# Substitutions in a nanobody against a nuclear transport factor 2 family protein

The target was a bacterial nuclear transport factor 2 family protein.

Target sequence: MMQSNKEIAVSFLKDVSSGNVFEAYEKYASIEFKHHNLYYKGDLISLRNGMYESQQNFPHKILEVKQIIAEGDTVMTHSHVKLKQDDLGFILAHIFKIKDGKIIELWDFGQVIIENSPNENGPF

Starting nanobody, numbered sequentially rather than by an antibody scheme: QVQLQESGGGLVQAGGSLRLSCAASERTSVNDFMGWFRQAPGREREFLAQISWDGTRIYYAESVKDRTTISRDNAKNTVYLEMNNLNADDTGIYFCAAADNPFALPRAAFHYWGQGTQVTVSS

The two are predicted to dock like this:
Amino acid sequence: MMQSNKEIAVSFLKDVSSGNVFEAYEKYASIEFKHHNLYYKGDLISLRNGMYESQQNFPHKILEVKQIIAEGDTVMTHSHVKLKQDDLGFILAHIFKIKDGKIIELWDFGQVIIENSPNENGPF
Amino acid sequence: QVQLQESGGGLVQAGGSLRLSCAASERTSVNDFMGWFRQAPGREREFLAQISWDGTRIYYAESVKDRTTISRDNAKNTVYLEMNNLNADDTGIYFCAAADNPFALPRAAFHYWGQGTQVTVSS
Repeated sequence: MMQSNKEIAVSFLKDVSSGNVFEAYEKYASIEFKHHNLYYKGDLISLRNGMYESQQNFPHKILEVKQIIAEGDTVMTHSHVKLKQDDLGFILAHIFKIKDGKIIELWDFGQVIIENSPNENGPF
Repeated sequence: QVQLQESGGGLVQAGGSLRLSCAASERTSVNDFMGWFRQAPGREREFLAQISWDGTRIYYAESVKDRTTISRDNAKNTVYLEMNNLNADDTGIYFCAAADNPFALPRAAFHYWGQGTQVTVSS
């Protein structure tokens, strides 16, 4: 039973945001995984440990994928992340390179959602 | 460079409360979030709470959320931490920290740190 690249990306994000961080990396990350989050060293273990720490601090995190596109081996997700239920939260984008059913490369970036934004269209 | 100065540490009886202050030397983009961490001897720094500059984003670590409050006074560029019902496990050095990152919740995202203030909880 083969998952699409979109399904792999969404399943990874769901698992890391719901407390299954080590399992998500075991299941979906290539041994050649690298990433571009500027707050961590670029290897798998460093980002995995950072995600695990966040989950320990915020075990009720909610991640909702708002948009997803894929072309070739690249998937991009556009998500709303809340660290708790009443949170305005953050806008996060992730870019995945996926080969042979495994994530080989990850980028992330985003914005804090502000309460009195001049933008009448909102974050989503 | 923003400079951070904690105050309010000291000896506290078990069951008591602490109230710490952190004065920031200036308001810049590098301190859009202010946070509190602590470190017990032989352990890594532990996230406690953070607050955005405008006060509308407040986050607490799950382990302390029921007894901890973070607040701010923008006129003084100061952030406060109040923690109630202290016990011996709350003993440690308490650090104020600052970050510009909108996702600045893990310790790695905080780039500016105060020198820390010791809090000791006696039985």

All structures and changes in binding were computed, and none was checked by experiment.

## 1. A108M

Modeling suggested that, with A108M, the binder lost much of its affinity for the target. In the starting design, which served as the first template, A108 of the binder's CDR3 rested against target Y40. With methionine there, no reliable binding arrangement emerged. The longer side chain may not have fitted where a methyl group had sat, and the template stayed unchanged.

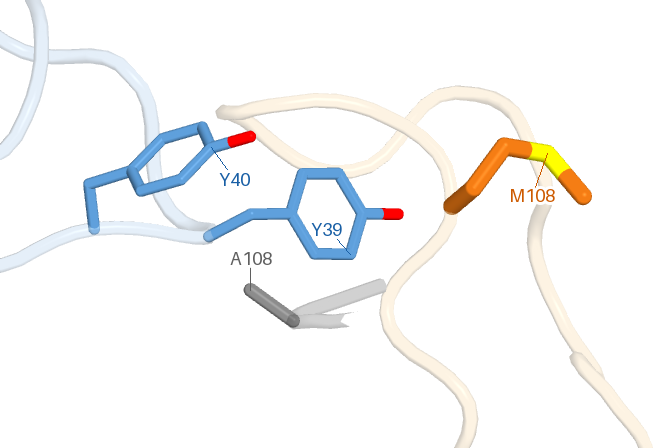
A108M laid onto the earlier pose, with the old side chain in gray, the new one in orange and target Y39 and Y40 in blue. The close-ups each come from a single predicted structure, whose polar contacts are dashed; a bond that most other predictions lack is treated as absent in the text.

## 2. P106T

Under P106T, the predicted affinity of the binder moved upward. The CDR3 proline had only grazed target Y40 and E53, whereas threonine hydrogen-bonded to Y40 and sat against E53 and S54 of the target helix. The backbones of binder L105 and R107 gained hydrogen bonds to target N57 and E53, respectively, and binder E62 exchanged its backbone bond with target N57 for a hydrogen bond to H60. Some packing against target L88 and F90 was lost.

A small hydroxyl-bearing residue, free of the proline ring, probably let the loop settle along the helix. This candidate became the template.

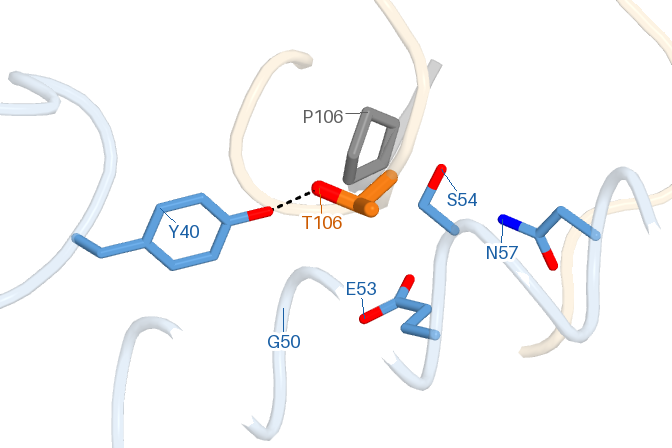
P106T with target Y40, G50, E53, S54 and N57.

## 3. N101D

The interface predicted for N101D was far worse than that of the template. Binder N101, in CDR3, had both leaned on and hydrogen-bonded to target Y39, and the aspartate candidate could not be placed with confidence. Aspartate is about the same size as asparagine, but is charged and lacks the amide hydrogen-bond donor. Either difference could have been costly beside the tyrosine ring. N101 was retained.

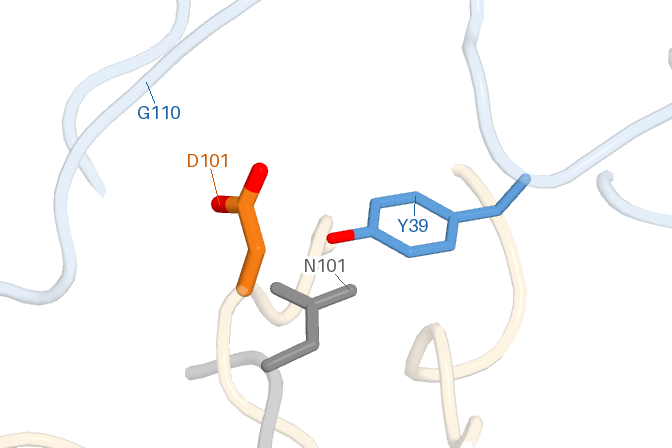
N101D with target Y39 and G110.

## 4. N101S and F103S

With N101S and F103S assessed together, the binder was predicted to underperform the template. Binder S101 kept the hydrogen bond to target Y39 but no longer packed against it. Binder F103, also in CDR3, had covered target F90, G110 and Q111, while S103 only brushed Y39. Binder L105 also lost its contacts with target N57 and F58, although a few contacts formed elsewhere.

Two short serines probably left too much surface uncovered, but their separate effects could not be resolved. Neither was carried forward.

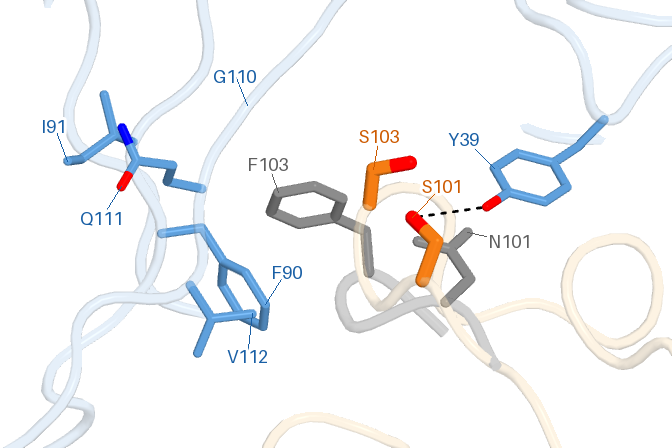
N101S and F103S with target Y39, F90, I91, G110, Q111 and V112.

## 5. T106F

After T106F, the modeled interface was far less stable. Phenylalanine contacted target Y40, G50, M51 and S54, but could not reproduce the threonine's hydrogen bond to Y40. Next to it, binder L105 lost its backbone bond to target N57 and its contact with F58. The ring seemed to gain its own packing at the expense of the loop's fit against the helix, and the template kept T106.

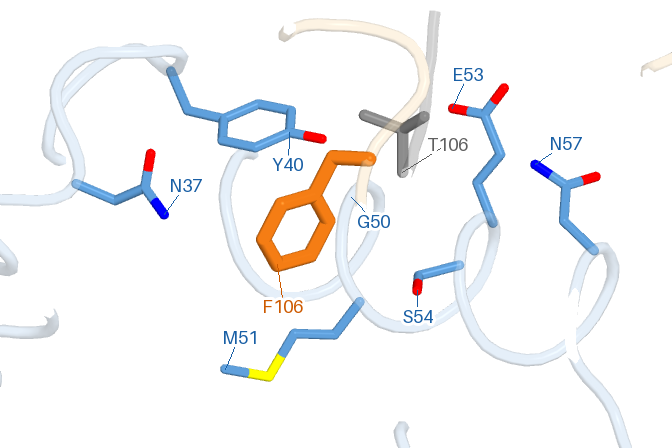
T106F with nearby target residues, including Y40, G50, M51, S54 and N57.

## 6. Y59V

When Y59V was modeled, the complex was strongly destabilized. Binder Y59, in CDR2, had lain against target F58, L83 and D87 and hydrogen-bonded to D87. Valine reached only F58 and L83. Binder R57 also lost its salt bridge to target D87 and its hydrogen bonds to the target backbone at G89 and I113.

Valine was apparently too short to span both the hydrophobic patch and its polar edge, which may have loosened the neighboring part of CDR2. The substitution was dropped.

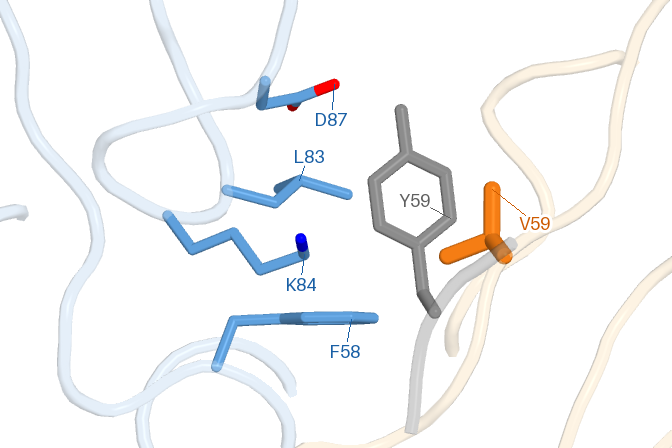
Y59V with target F58, L83, K84 and D87.

## 7. Y59W

Modeling suggested that the binder lost affinity upon Y59W. Tryptophan lay against target F58, L83 and F90 but made no hydrogen bond to D87, and the backbone of binder I58 lost its bond to target K84. New contacts elsewhere, including binder F33 with target V112, did not compensate.

The predicted penalty was smaller than with valine. An aromatic ring thus seemed to suit the patch, although the wider indole may have displaced the adjacent backbone. Y59 stayed in the template.

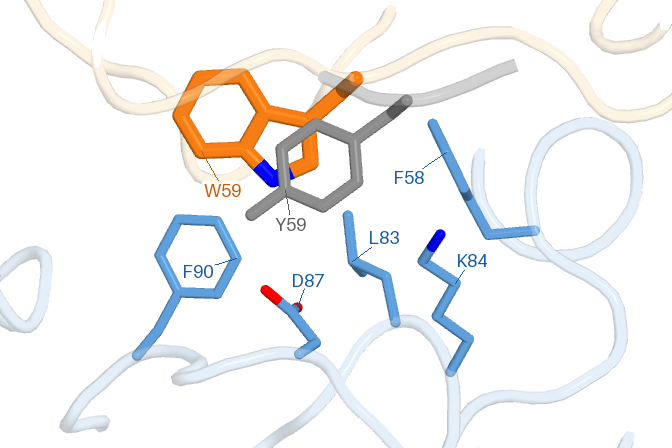
Y59W with target F58, L83, K84, D87 and F90.

## 8. A108P

Under A108P, the computed affinity fell sharply. Alanine had rested on target Y40, but proline found no lasting contact and the binder shifted on the target. In CDR2, binder R57 and I58 lost their hydrogen bonds to target G89, I113 and K84, while binder F33 and T56 picked up new contacts.

Proline restricts the backbone and removes its amide hydrogen, so it may have reshaped CDR3. Together with the methionine result, this suggested a need for a small residue with an ordinary backbone. A108 was kept.

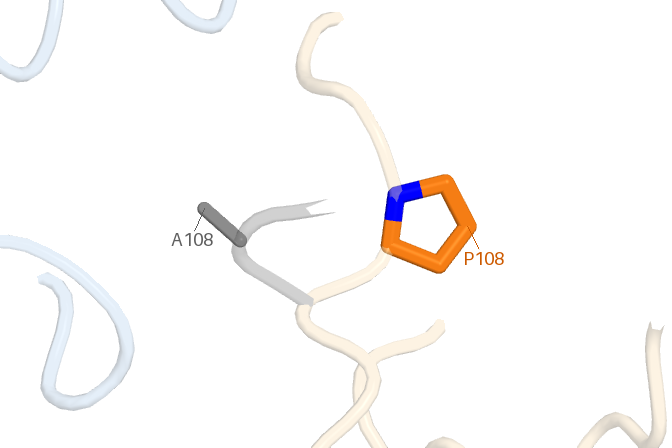
A108P with the old binder laid onto the new pose and no target residue near enough to be drawn.

## 9. R107W

For R107W, the predicted interface was much poorer than the template's. Binder R107, in CDR3, had engaged target E53 through a salt bridge, a backbone hydrogen bond and packing. The tryptophan candidate gave no trustworthy pose, so its contacts could not be examined. Loss of the positive charge and the bulk of a rigid ring were both possible causes. The template was unchanged.

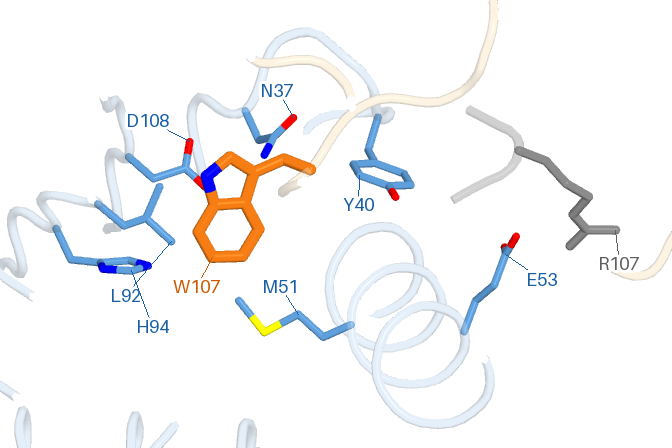
R107W laid onto the earlier pose, with target N37, Y40, M51, E53, L92, H94 and D108.

## 10. R107E

On assessment of R107E, the modeled binder underperformed the template by a wide margin. The backbone hydrogen bond to target E53 survived, but the salt bridge gave way to two negative charges close together. Repulsion in place of attraction was the likely explanation, suggesting that the backbone bond alone was not enough at this position. R107 was retained.

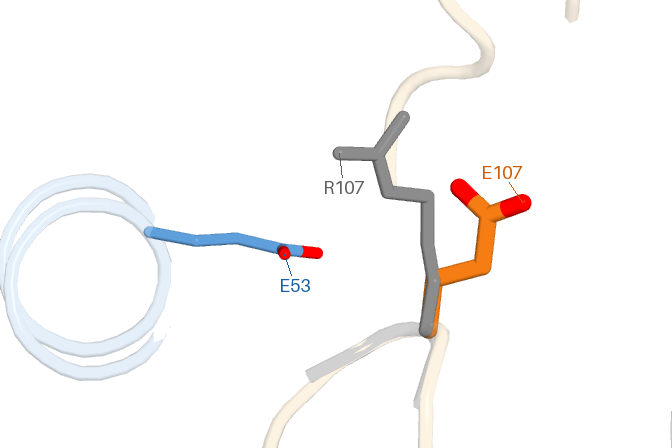
R107E with target E53.

## 11. R57Q and T106G

After R57Q and T106G, the interface was expected to be far less stable. Binder R57 had formed a salt bridge with target D87, bonded to the backbone of G89 and I113, and touched V112. Binder T106 had linked target Y40 with E53 and S54.

No dependable complex was obtained for the candidate. Glutamine removed a charge, while glycine removed a hydroxyl and added flexibility, but the loss could not be assigned to either alone. Both were discarded.

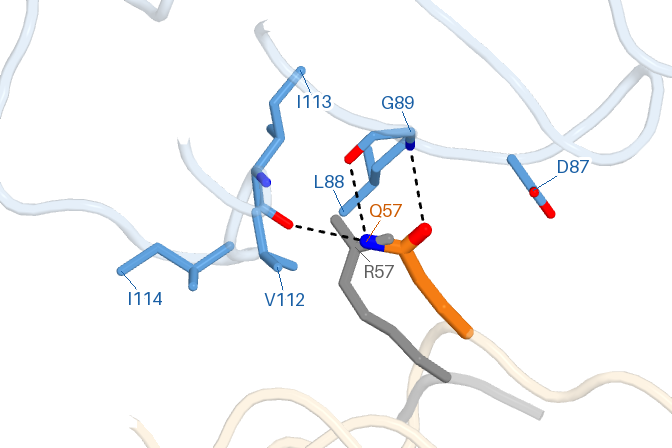
R57Q with target D87, L88, G89, V112, I113 and I114.

## 12. A109Q

When A109Q was modeled, the complex was stabilized. In the template, binder A109 in CDR3 had scarcely reached target Y39, whereas the longer glutamine lay against it. Fuller coverage of the tyrosine probably explained the gain, as no new hydrogen bond appeared. The salt bridge between binder R57 and target D87 was lost, which suggested that it was dispensable here. A109Q joined P106T in the template.

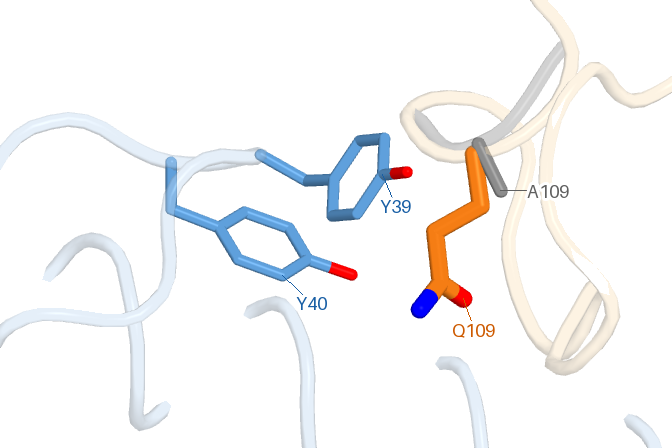
A109Q with target Y39 and Y40.

## 13. I58T and L105F

Modeling suggested that, with I58T and L105F, the binder gained affinity. In CDR2, T58 kept the backbone hydrogen bond to target K84. In CDR3, F105 kept the leucine's backbone bond to target N57 and its contacts with F58, L83 and F90. Binder Y59 regained contact with target F90, and binder E62 recovered its backbone bond with target N57.

Since both substituted positions kept their partners, their contacts did not explain the gain. Phenylalanine may have filled the largely aromatic patch better, but neither substitution was tested alone. Both entered the template.

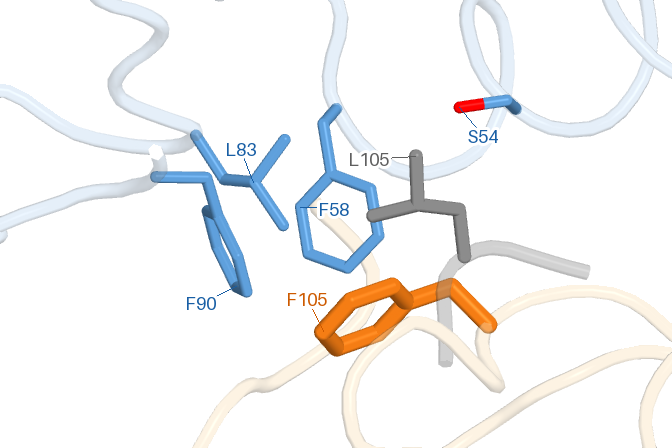
L105F with target S54, F58, L83 and F90.

## 14. F103R

Under F103R, the predicted affinity hardly moved. Arginine preserved the phenylalanine's contacts with target F90 and L92, gave up those with G110 and Q111, and formed a salt bridge with target D108. Its long aliphatic stem probably replaced part of the ring's packing, with the charge pair making up the remainder. With no clear advantage to the substitution, the template kept F103.

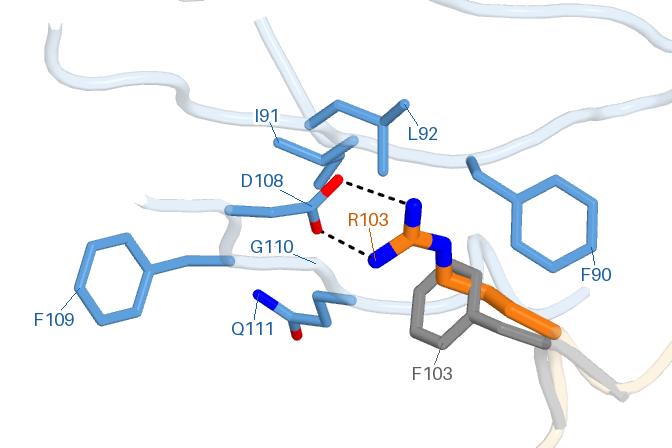
F103R with nearby target residues, including F90, L92, D108, G110 and Q111.

## 15. T106L

The interface computed for T106L was far worse than that of the template. Leucine touched only target S54, losing the hydrogen bond to Y40 and the packing on E53. On either side, binder F105 and R107 lost their backbone bonds to target N57 and E53. As with phenylalanine, a larger side chain without a hydroxyl seemed to hold the loop away from the helix. T106 remained.

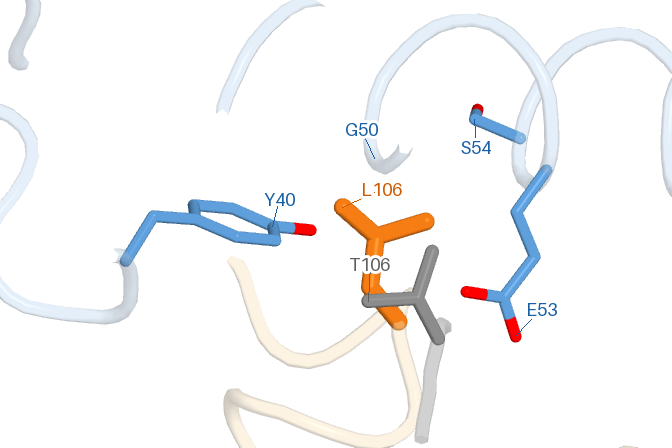
T106L with target Y40, G50, E53 and S54.

## 16. Y59W

Y59W was assessed on the template that now included A109Q, I58T and L105F, and the binder was predicted to underperform it. Tryptophan contacted target F58, L83 and F90, and this time also hydrogen-bonded to D87. It lacked the tyrosine's packing on K84 and D87, however, and binder T58 lost its backbone bond to target K84. A new contact between binder A61 and target N57 did not offset this.

Both tryptophan candidates lost the K84 bond, making it a likelier shared cause than the D87 bond. Y59 was retained.

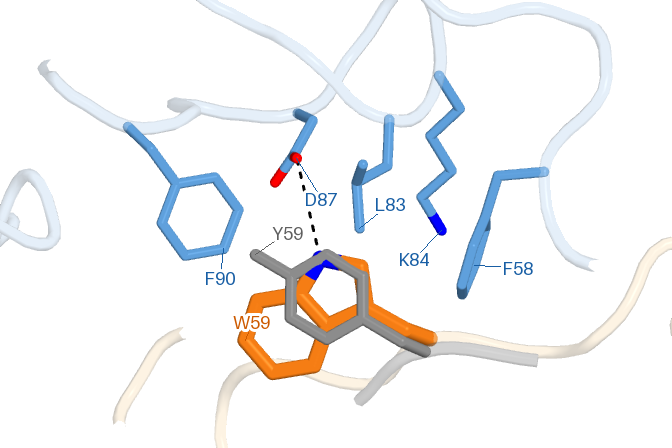
Y59W with target F58, L83, K84, D87 and F90.

## Final design

The best design carried I58T, L105F, P106T and A109Q. It was predicted to bind far better than the starting nanobody, with a confidently modeled interface.

Final sequence: QVQLQESGGGLVQAGGSLRLSCAASERTSVNDFMGWFRQAPGREREFLAQISWDGTRTYYAESVKDRTTISRDNAKNTVYLEMNNLNADDTGIYFCAAADNPFAFTRAQFHYWGQGTQVTVSS

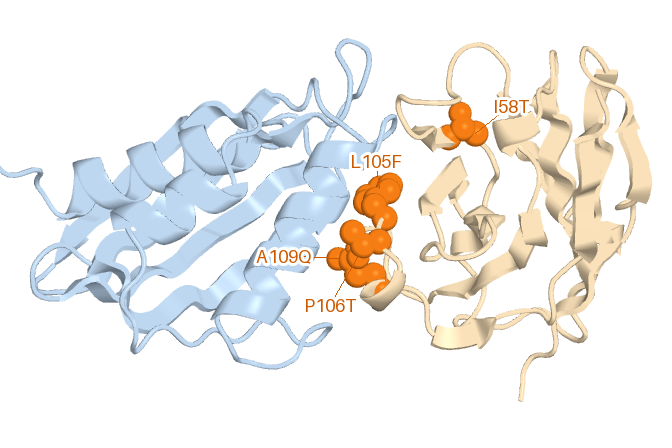
The final complex, with the target in pale blue, the binder in pale orange and the side chains that differ from the start as orange spheres.

## What the predictions favored

The predictions favored a CDR3 fitted closely to target Y39, Y40 and the helix bearing E53 to N57. On the binder, this meant a small hydrogen-bonding threonine at 106, a positive arginine at 107 facing target E53, and a compact alanine at 108. The amide side chains of binder N101 and Q109 covered target Y39, alongside binder H111.

The hydrophobic patch of target F58, L83 and F90 was best served by tyrosine at binder position 59, which also reached target D87 and left the neighboring backbone bond to target K84 intact. A large hydrophobic residue at binder 105 shared this patch, with phenylalanine tested only together with T58. Binder 103 accepted phenylalanine or arginine, both long enough to reach target F90 and L92. Binder R57 bonded to the target backbone and framework residues F47 and E62 met the target around N57, but their individual importance was not established.

The predictions argued against bulky side chains at binder 106, methionine or proline at 108, negative charge at 101 or 107, tryptophan at 107, and valine or tryptophan at 59. They also disfavored paired serines at 101 and 103, and R57Q combined with T106G. Overall, they favored added packing only where the binder's backbone hydrogen bonds to the target were preserved.